# Designing a minibinder for a Rhizobiaceae DUF6894 protein

The target is a DUF6894 domain-containing protein from Rhizobiaceae.

Target sequence: MPHFYFNLVDHEGFSGGEEAYAFPDVATALVEAEIVLAEMALDGLPQGPLGRLEVEVLDEARVCVGKVSLELRRQIFP

Starting binder sequence: SLEELEEELDERLEELQEKAENMEITIEELEEEMNEMLEMIAEAVEEAGEDASVETQRRFILMALKVRYNYNYLKRLIEALQAAASS

The predicted pose of the binder on its target:
């Protein structure tokens, strides 16, 4: 079963995970990364005025095979 | 259990945020706490093994990314508070 790495990226930098996780394919890994971001949003992340989080999904060779991002935008109309 | 680990980490992260807001923790101490939490997750990943379900793998990823996000956020908060205190 293929393994993937998940890196968190925000406006000021990124934190790379050193743990690999097993998923059947890239599509599944990306769906799970989407769910992770949604759950982080329910927990009140990202914090601050420009709320954006990105997860990079890398394969076993550390090559980026996809990205998932979440951004909260608020517009108040008069 | 996995739920107990998740609850433990959430509680630790809340305590760290309170300490950081009160300037009661250094960046070095914050990093040590992050590393300890990541080690707890790594041990749980090892215990679950490669047979762990997709959901279990996702919950480990969630825990690890929450720890790393909060570390980066709280580090920046401490740096900002230190800068304000010395200006």
């Amino acid at each position: 079963m293929p393994h993937f790495y998940f890196n968190l990226v925000d406006h000021e930098g990124f934190s790379g995970g050193e743990e690999a996780y097993a998923f059947p394919d890239v599509a599944t890994a990306l769906v799970e990364a989407e769910i992770v971001l949604a759950e982080m949003a329910l927990d009140g992340l990202p914090q601050g005025p420009l709320g954006r989080l990105e997860v990079e999904v890398l394969d076993e060779a550390r090559v980026c095979v996809g990205k998932v991002s979440l951004e909260l935008r608020r517009q108040i109309f008069p | 259990s996995l739920e107990e680990l998740e609850e433990e980490l959430d509680e630790r992260l809340e305590e760290l945020q309170e300490k950081a807001e009160n300037m009661e923790i250094t960046i070095e101490e914050l990093e040590e706490e992050m590393n300890e939490m990541l080690e707890m997750i790594a041990e749980a990943v090892e215990e679950a093994g490669e047979d762990a379900s997709v959901e279990t793998q996702r919950r480990f990823i969630l825990m690890a990314l929450k720890v790393r996000y909060n570390y980066n956020y709280l580090k920046r908060l401490i740096e900002a508070l230190q800068a304000a205190a010395s200006s």

All structures and effects on binding described here are computed predictions, not measurements.

## Candidate 1: Glu50 to Arg and Asn70 to Ser

This pair of binder substitutions ranks about level with the template, the best design so far, which for now is the starting sequence. Glu50, in a loop, only grazes the target's His3, and Asn70, in helix 3, only grazes its Leu45 and Gln47. Neither replacement holds a steady contact, but there seems to be little to lose. The template stays.

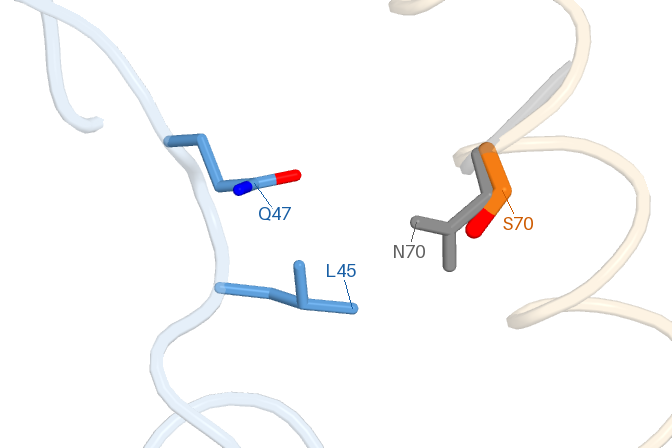
Asn70 to Ser near target Leu45 and Gln47, with the old side chain gray, the new one orange and target residues blue. Each close-up shows one of several predicted models, with close polar atoms joined by dashes; the discussion ignores those that don't recur across predictions.

## Candidate 2: Lys66 to Tyr and Arg68 to Gln

The calculation finds these helix 3 substitutions neutral, and neither is kept. Tyr66 trades lysine's salt bridge with target Asp43 for a hydrogen bond, still touching Met40 and adding Leu45. Arg68 hydrogen-bonds to the backbone of target Gly16, whereas Gln68 bonds to that of Leu8. One polar contact replaces another at each site, which may explain the even result.

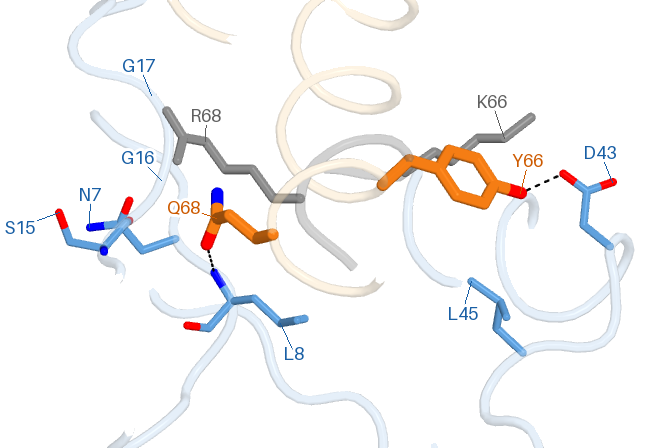
Arg68 to Gln and Lys66 to Tyr, with target Leu8, Gly16, Asp43 and Leu45.

## Candidate 3: Arg58 to His and Asn70 to Tyr

Together these are predicted to be harmless, but bring no gain to carry forward. Arg58, in helix 3, lies against target Ile35 and Val36 and forms salt bridges with Glu32 and Glu39. Histidine keeps that packing and hydrogen-bonds to both glutamates, so it plausibly does a similar job, although the binder shifts. Tyr70 only brushes the target's Leu45 and Pro46.

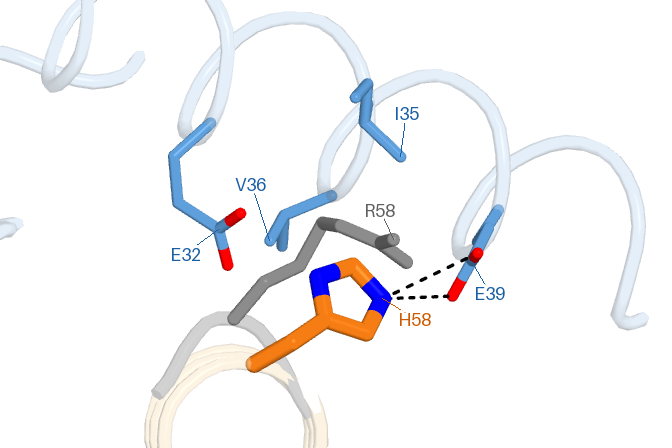
Arg58 to His among target Glu32, Ile35, Val36 and Glu39.

## Candidate 4: Val54 to Trp and Leu65 to Arg

This candidate ranks far worse than the template and is dropped. In helix 3, Trp54 retains valine's contacts with target Phe23, Thr28 and Glu32 and adds Pro24. Leu65 sits loosely over a nonpolar patch of target Phe6, Leu8, Val36, Met40 and Val55. Arg65 reaches target Asp10 and Asp43, but the binder moves and its Lys66 loses the Asp43 salt bridge. Either tryptophan's bulk or a polar group over that patch could be responsible.

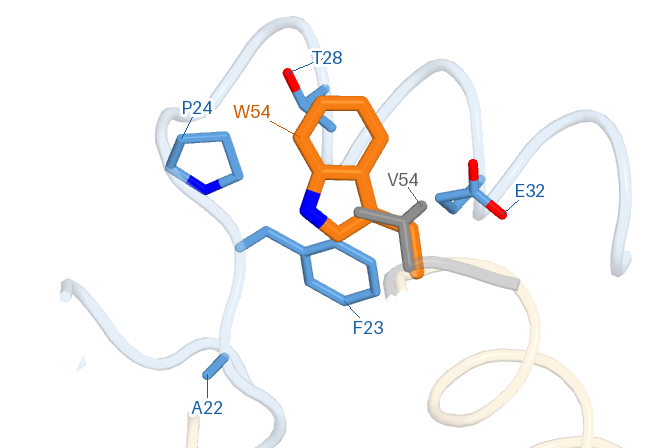
Val54 to Trp beside target Phe23, Pro24, Thr28 and Glu32.

## Candidate 5: Arg58 to Thr and Arg68 to Leu

The calculation strongly disfavors this pair, so the template stands. The binder cannot be placed reliably, leaving no new contacts to interpret. Threonine is probably too short to replace Arg58 between target Glu32 and Glu39, and leucine's side chain cannot make Arg68's hydrogen bond to the target backbone. Their separate costs are unknown.

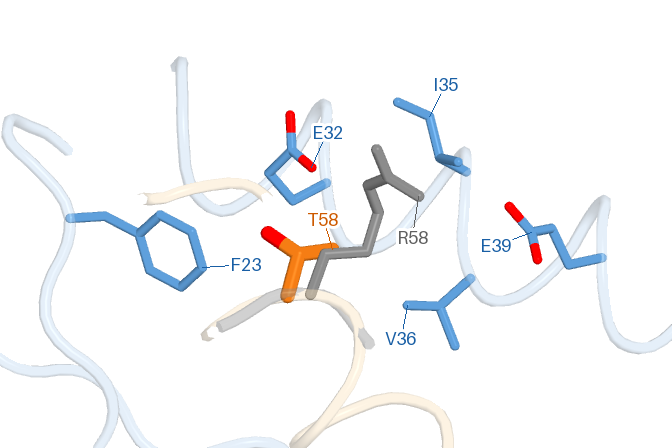
Arg58 to Thr, overlaid on the template's pose, near target Glu32, Ile35, Val36 and Glu39.

## Candidate 6: Ala64 to Val and Arg68 to Lys

Predicted binding is essentially unchanged, and the substitutions are set aside. Val64, in helix 3, skims target Tyr21 just as alanine does. Lys68 touches target Gly16 without arginine's hydrogen bond, while binder Gln57 gains one to the backbone of target Ala22. Arginine's bond therefore looks dispensable.

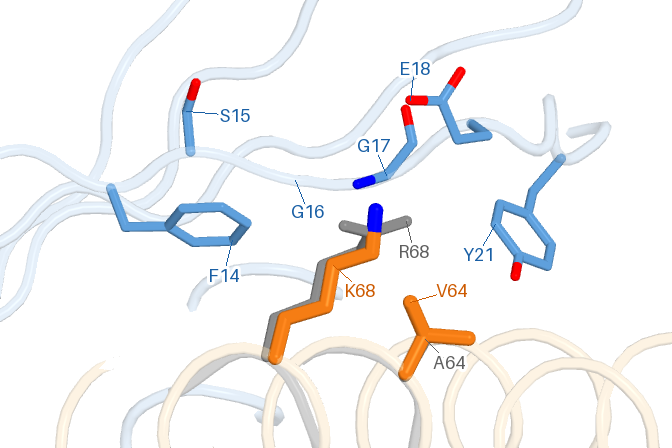
Arg68 to Lys and Ala64 to Val, with target Gly16, Gly17 and Tyr21.

## Candidate 7: Arg58 to Trp and Tyr73 to Gln

The result is expected to be a weaker binder and is not kept. Trp58 covers the same target residues as arginine but forms no salt bridge or hydrogen bond with Glu32 or Glu39. Further along helix 3, Gln73 gives up tyrosine's contact with target Gln47, and Arg76 loses its salt bridge to target Asp10. Comparison with His58 suggests that packing alone is insufficient at 58, though the lost tyrosine may also matter.

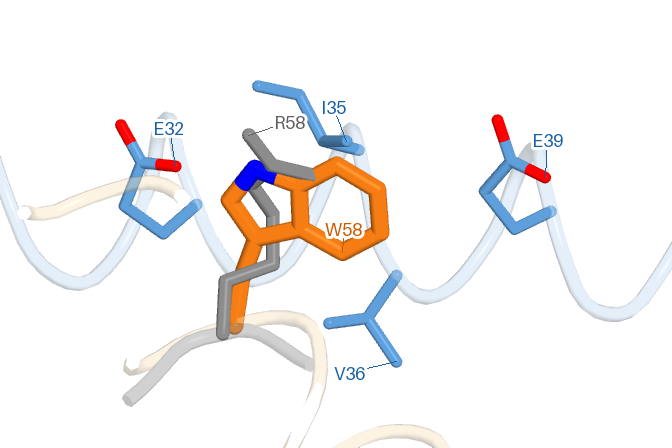
Arg58 to Trp against target Glu32, Ile35, Val36 and Glu39.

## Candidate 8: Glu50 to Arg and Asn70 to His

The ranking hardly moves, and the starting design remains the template. Arg50 again finds no lasting partner. The ring of His70 rests on target Leu45 more firmly than asparagine does, but this contact brings the pair no evident benefit.

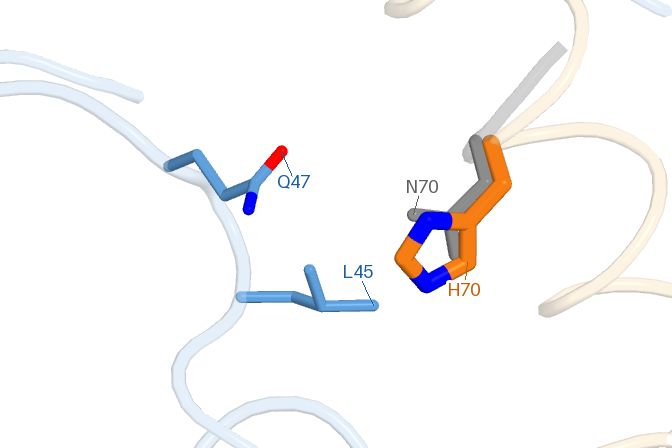
Asn70 to His beside target Leu45 and Gln47.

## Candidate 9: Gln17 to Leu and Arg68 to Lys

This combination ranks better and becomes the template. Gln17, in helix 1, only grazes target Gln47, and Leu17 has no steady target contact. Lys68 now touches target His11 and hydrogen-bonds to the backbone of Gly17, whose carbonyl is a natural partner for an amine. Binder Glu31, Met34 and Asn35 close in on target Phe14, while Arg58 loses some packing.

The contacts do not fully explain the gain. Lys68 brings no improvement in candidate 6, and the Phe14 contacts also appear in the neutral candidates 2 and 3. Leu17 may act indirectly, but it is not tested alone.

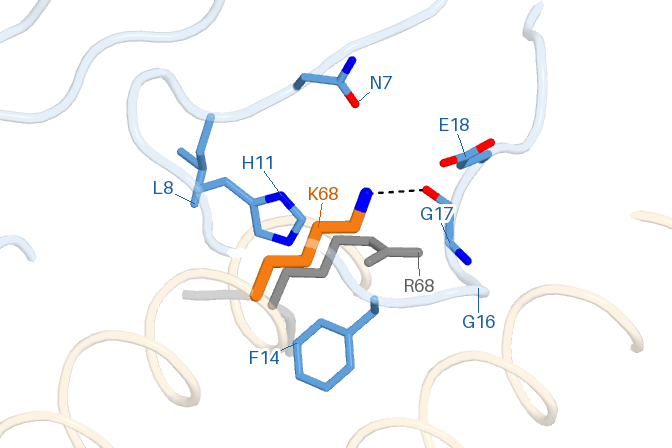
Arg68 to Lys near target His11, Phe14, Gly16 and Gly17.

## Candidate 10: Leu65 to Lys and Tyr71 to Phe

These substitutions are computed to be unfavorable and are discarded. In the new template, Leu65 contacts target Asn7, Met40 and Val55. Lys65 hydrogen-bonds to the backbone of target Phe6 but brings a charge against nonpolar Phe6, Leu8 and Met40, which is probably costly. Phe71, also in helix 3, loses tyrosine's contacts with target Glu12 and Phe14, so it may share the cost.

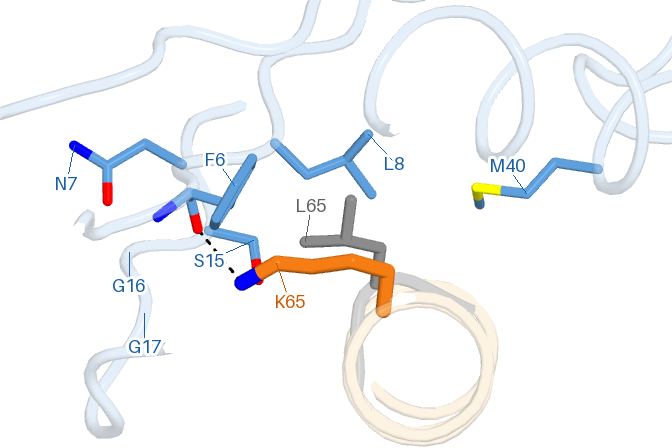
Leu65 to Lys among target Phe6, Leu8 and Met40.

## Candidate 11: Leu2 to Ile and Lys68 to Ile

The calculation shows no real preference here, so the template is retained. Position 2, in helix 1, makes no steady target contact with either residue. Ile68 touches target Gly16 without a hydrogen bond, and helix 2 loses contacts with target Phe14. Gains elsewhere, including a salt bridge from binder Arg76 to target Asp10, may compensate. Tolerance of isoleucine at 68 casts suspicion on Thr58 in candidate 5.

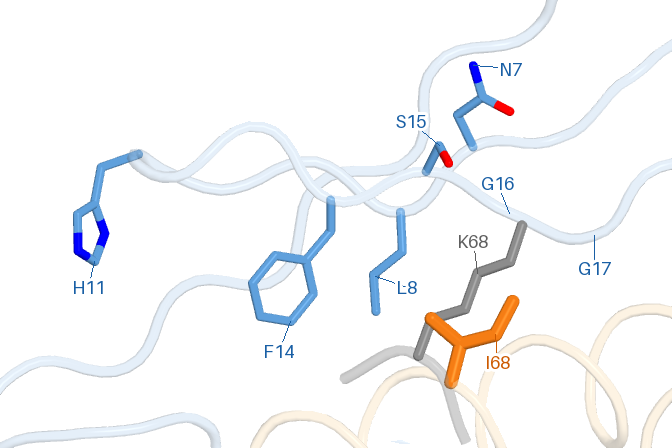
Lys68 to Ile near target His11, Gly16 and Gly17.

## Candidate 12: Met34 to Arg and Lys68 to Glu

This candidate ranks alongside the template without replacing it. Arg34, in helix 2, abandons methionine's contact with target Phe14, and neighboring binder residues lose theirs too. Glu68 lies against target Ser15 and Gly16, with lysine's hydrogen bond gone. Since even a charge reversal is tolerated in this pair, position 68 appears permissive.

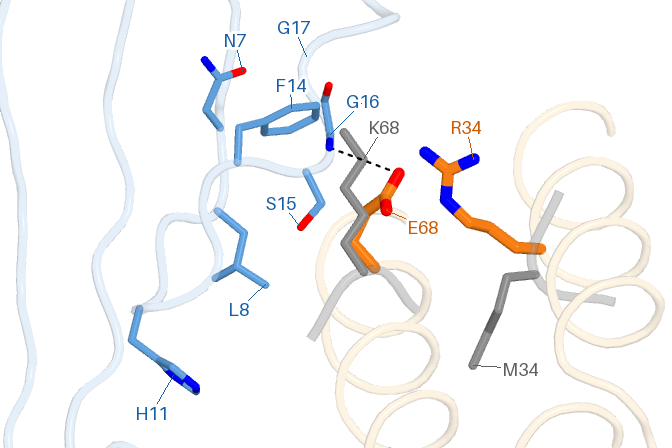
Lys68 to Glu and Met34 to Arg, with target Phe14, Ser15 and Gly16.

## Candidate 13: Ala42 to Met and Leu65 to Gln

The pair is predicted to be harmful and goes no further. Met42, in helix 2, extends alanine's contact with target Glu19 to Glu18. Gln65 keeps only target Met40, losing Asn7 and Val55. Arginine, lysine and uncharged glutamine at 65 all occur in poorer candidates, which points to polarity as the problem, although each comes with a second substitution.

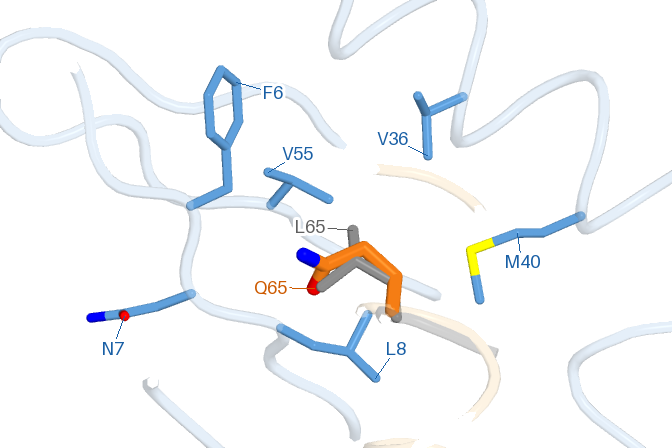
Leu65 to Gln near target Asn7, Met40 and Val55.

## Candidate 14: Glu50 to Asp and Asn70 to Tyr

The calculation favors this candidate, which takes over as the template. Neither original residue has a steady target contact in the preceding template. The shorter Asp50 hydrogen-bonds to target His3 and touches Ala22, while Tyr70 rests on target Pro46, a good surface for an aromatic ring. Binder Leu65 also gains target Phe6, though Lys68 loses His11. New contacts at both ends of the interface may steady the binder, but neither substitution can take sole credit, and Tyr70 also appears in the neutral candidate 3.

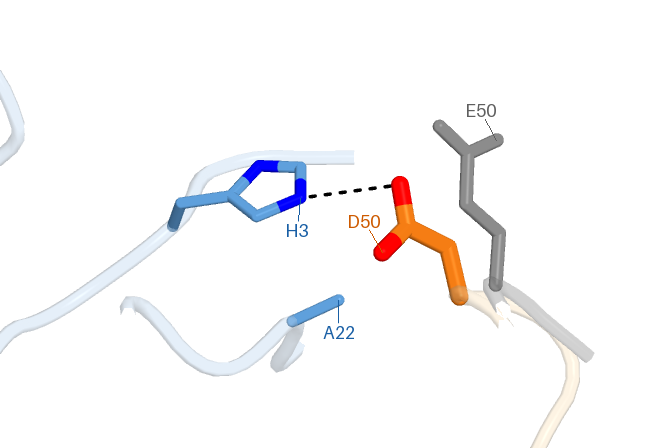
Glu50 to Asp beside target His3 and Ala22.

## Candidate 15: Asn35 to Leu and Arg58 to Pro

A much weaker binder is expected from this pair, and it is rejected. Leu35, in helix 2, touches target Phe14 as asparagine does. Pro58 loses the salt bridge to target Glu32 and the packing against Ile35 and Val36, and nearby binder Asp50 and Val54 also lose contacts. Proline is the likelier cause, since it lacks a backbone NH and tends to distort a helix.

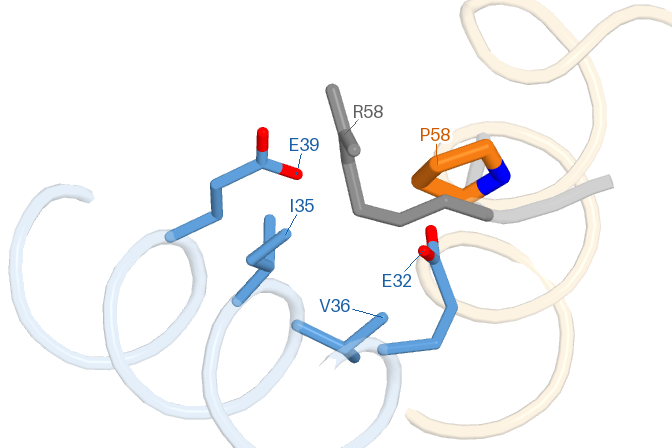
Arg58 to Pro near target Glu32, Ile35 and Val36.

## Candidate 16: Arg58 to Ile and Tyr69 to Met

These substitutions are computed to be highly unfavorable, and the template holds. No trustworthy bound structure emerges, so only the old contacts offer clues. Isoleucine cannot reproduce Arg58's salt bridge to target Glu32. Tyr69, in helix 3, nestles among target Leu8, His11, Met40, Leu45, Pro46 and Leu53 and hydrogen-bonds to Gln47. Methionine lacks both its ring and its hydroxyl, so either substitution could account for the decline.

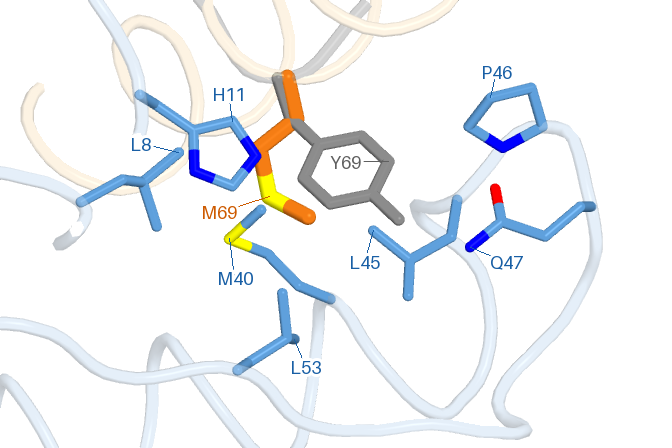
Tyr69 to Met, overlaid on the template's pose, among target Leu8, Met40, Leu45, Pro46, Gln47 and Leu53.

## The resulting design

Candidate 14 is the best overall, ranking better than the start with a confidently predicted interface. It carries Gln17 to Leu, Glu50 to Asp, Arg68 to Lys and Asn70 to Tyr.

Final binder sequence: SLEELEEELDERLEELLEKAENMEITIEELEEEMNEMLEMIAEAVEEAGDDASVETQRRFILMALKVKYYYNYLKRLIEALQAAASS

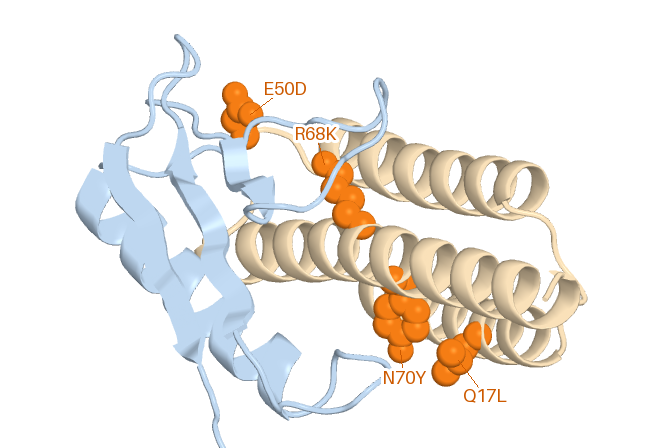
The final complex, with the target pale blue, the binder pale orange and side chains that differ from the start as orange spheres.

## What the target wants from a binder

The predictions favor an interface carried by helix 3, with nonpolar Ile61, Leu62 and Leu65 covering the target's Phe6, Leu8, Val36 and Met40. Position 58 appears to need a side chain that both packs and bonds to the target's glutamates, as arginine and histidine do. Tyr69 looks worth preserving for its pocket and its hydrogen bond to target Gln47.

At the edges, the favored design pairs Asp50 at target His3 with Tyr70 at target Pro46, while helix 2 covers target Phe14 and Glu19. Lys68 is favored alongside Leu17, although position 68 accepts varied chemistry.

The calculations argue against polar residues at 65 and against threonine, tryptophan, proline or isoleucine at 58. Because every substitution comes in a pair, these preferences are inferences, strongest where several candidates agree.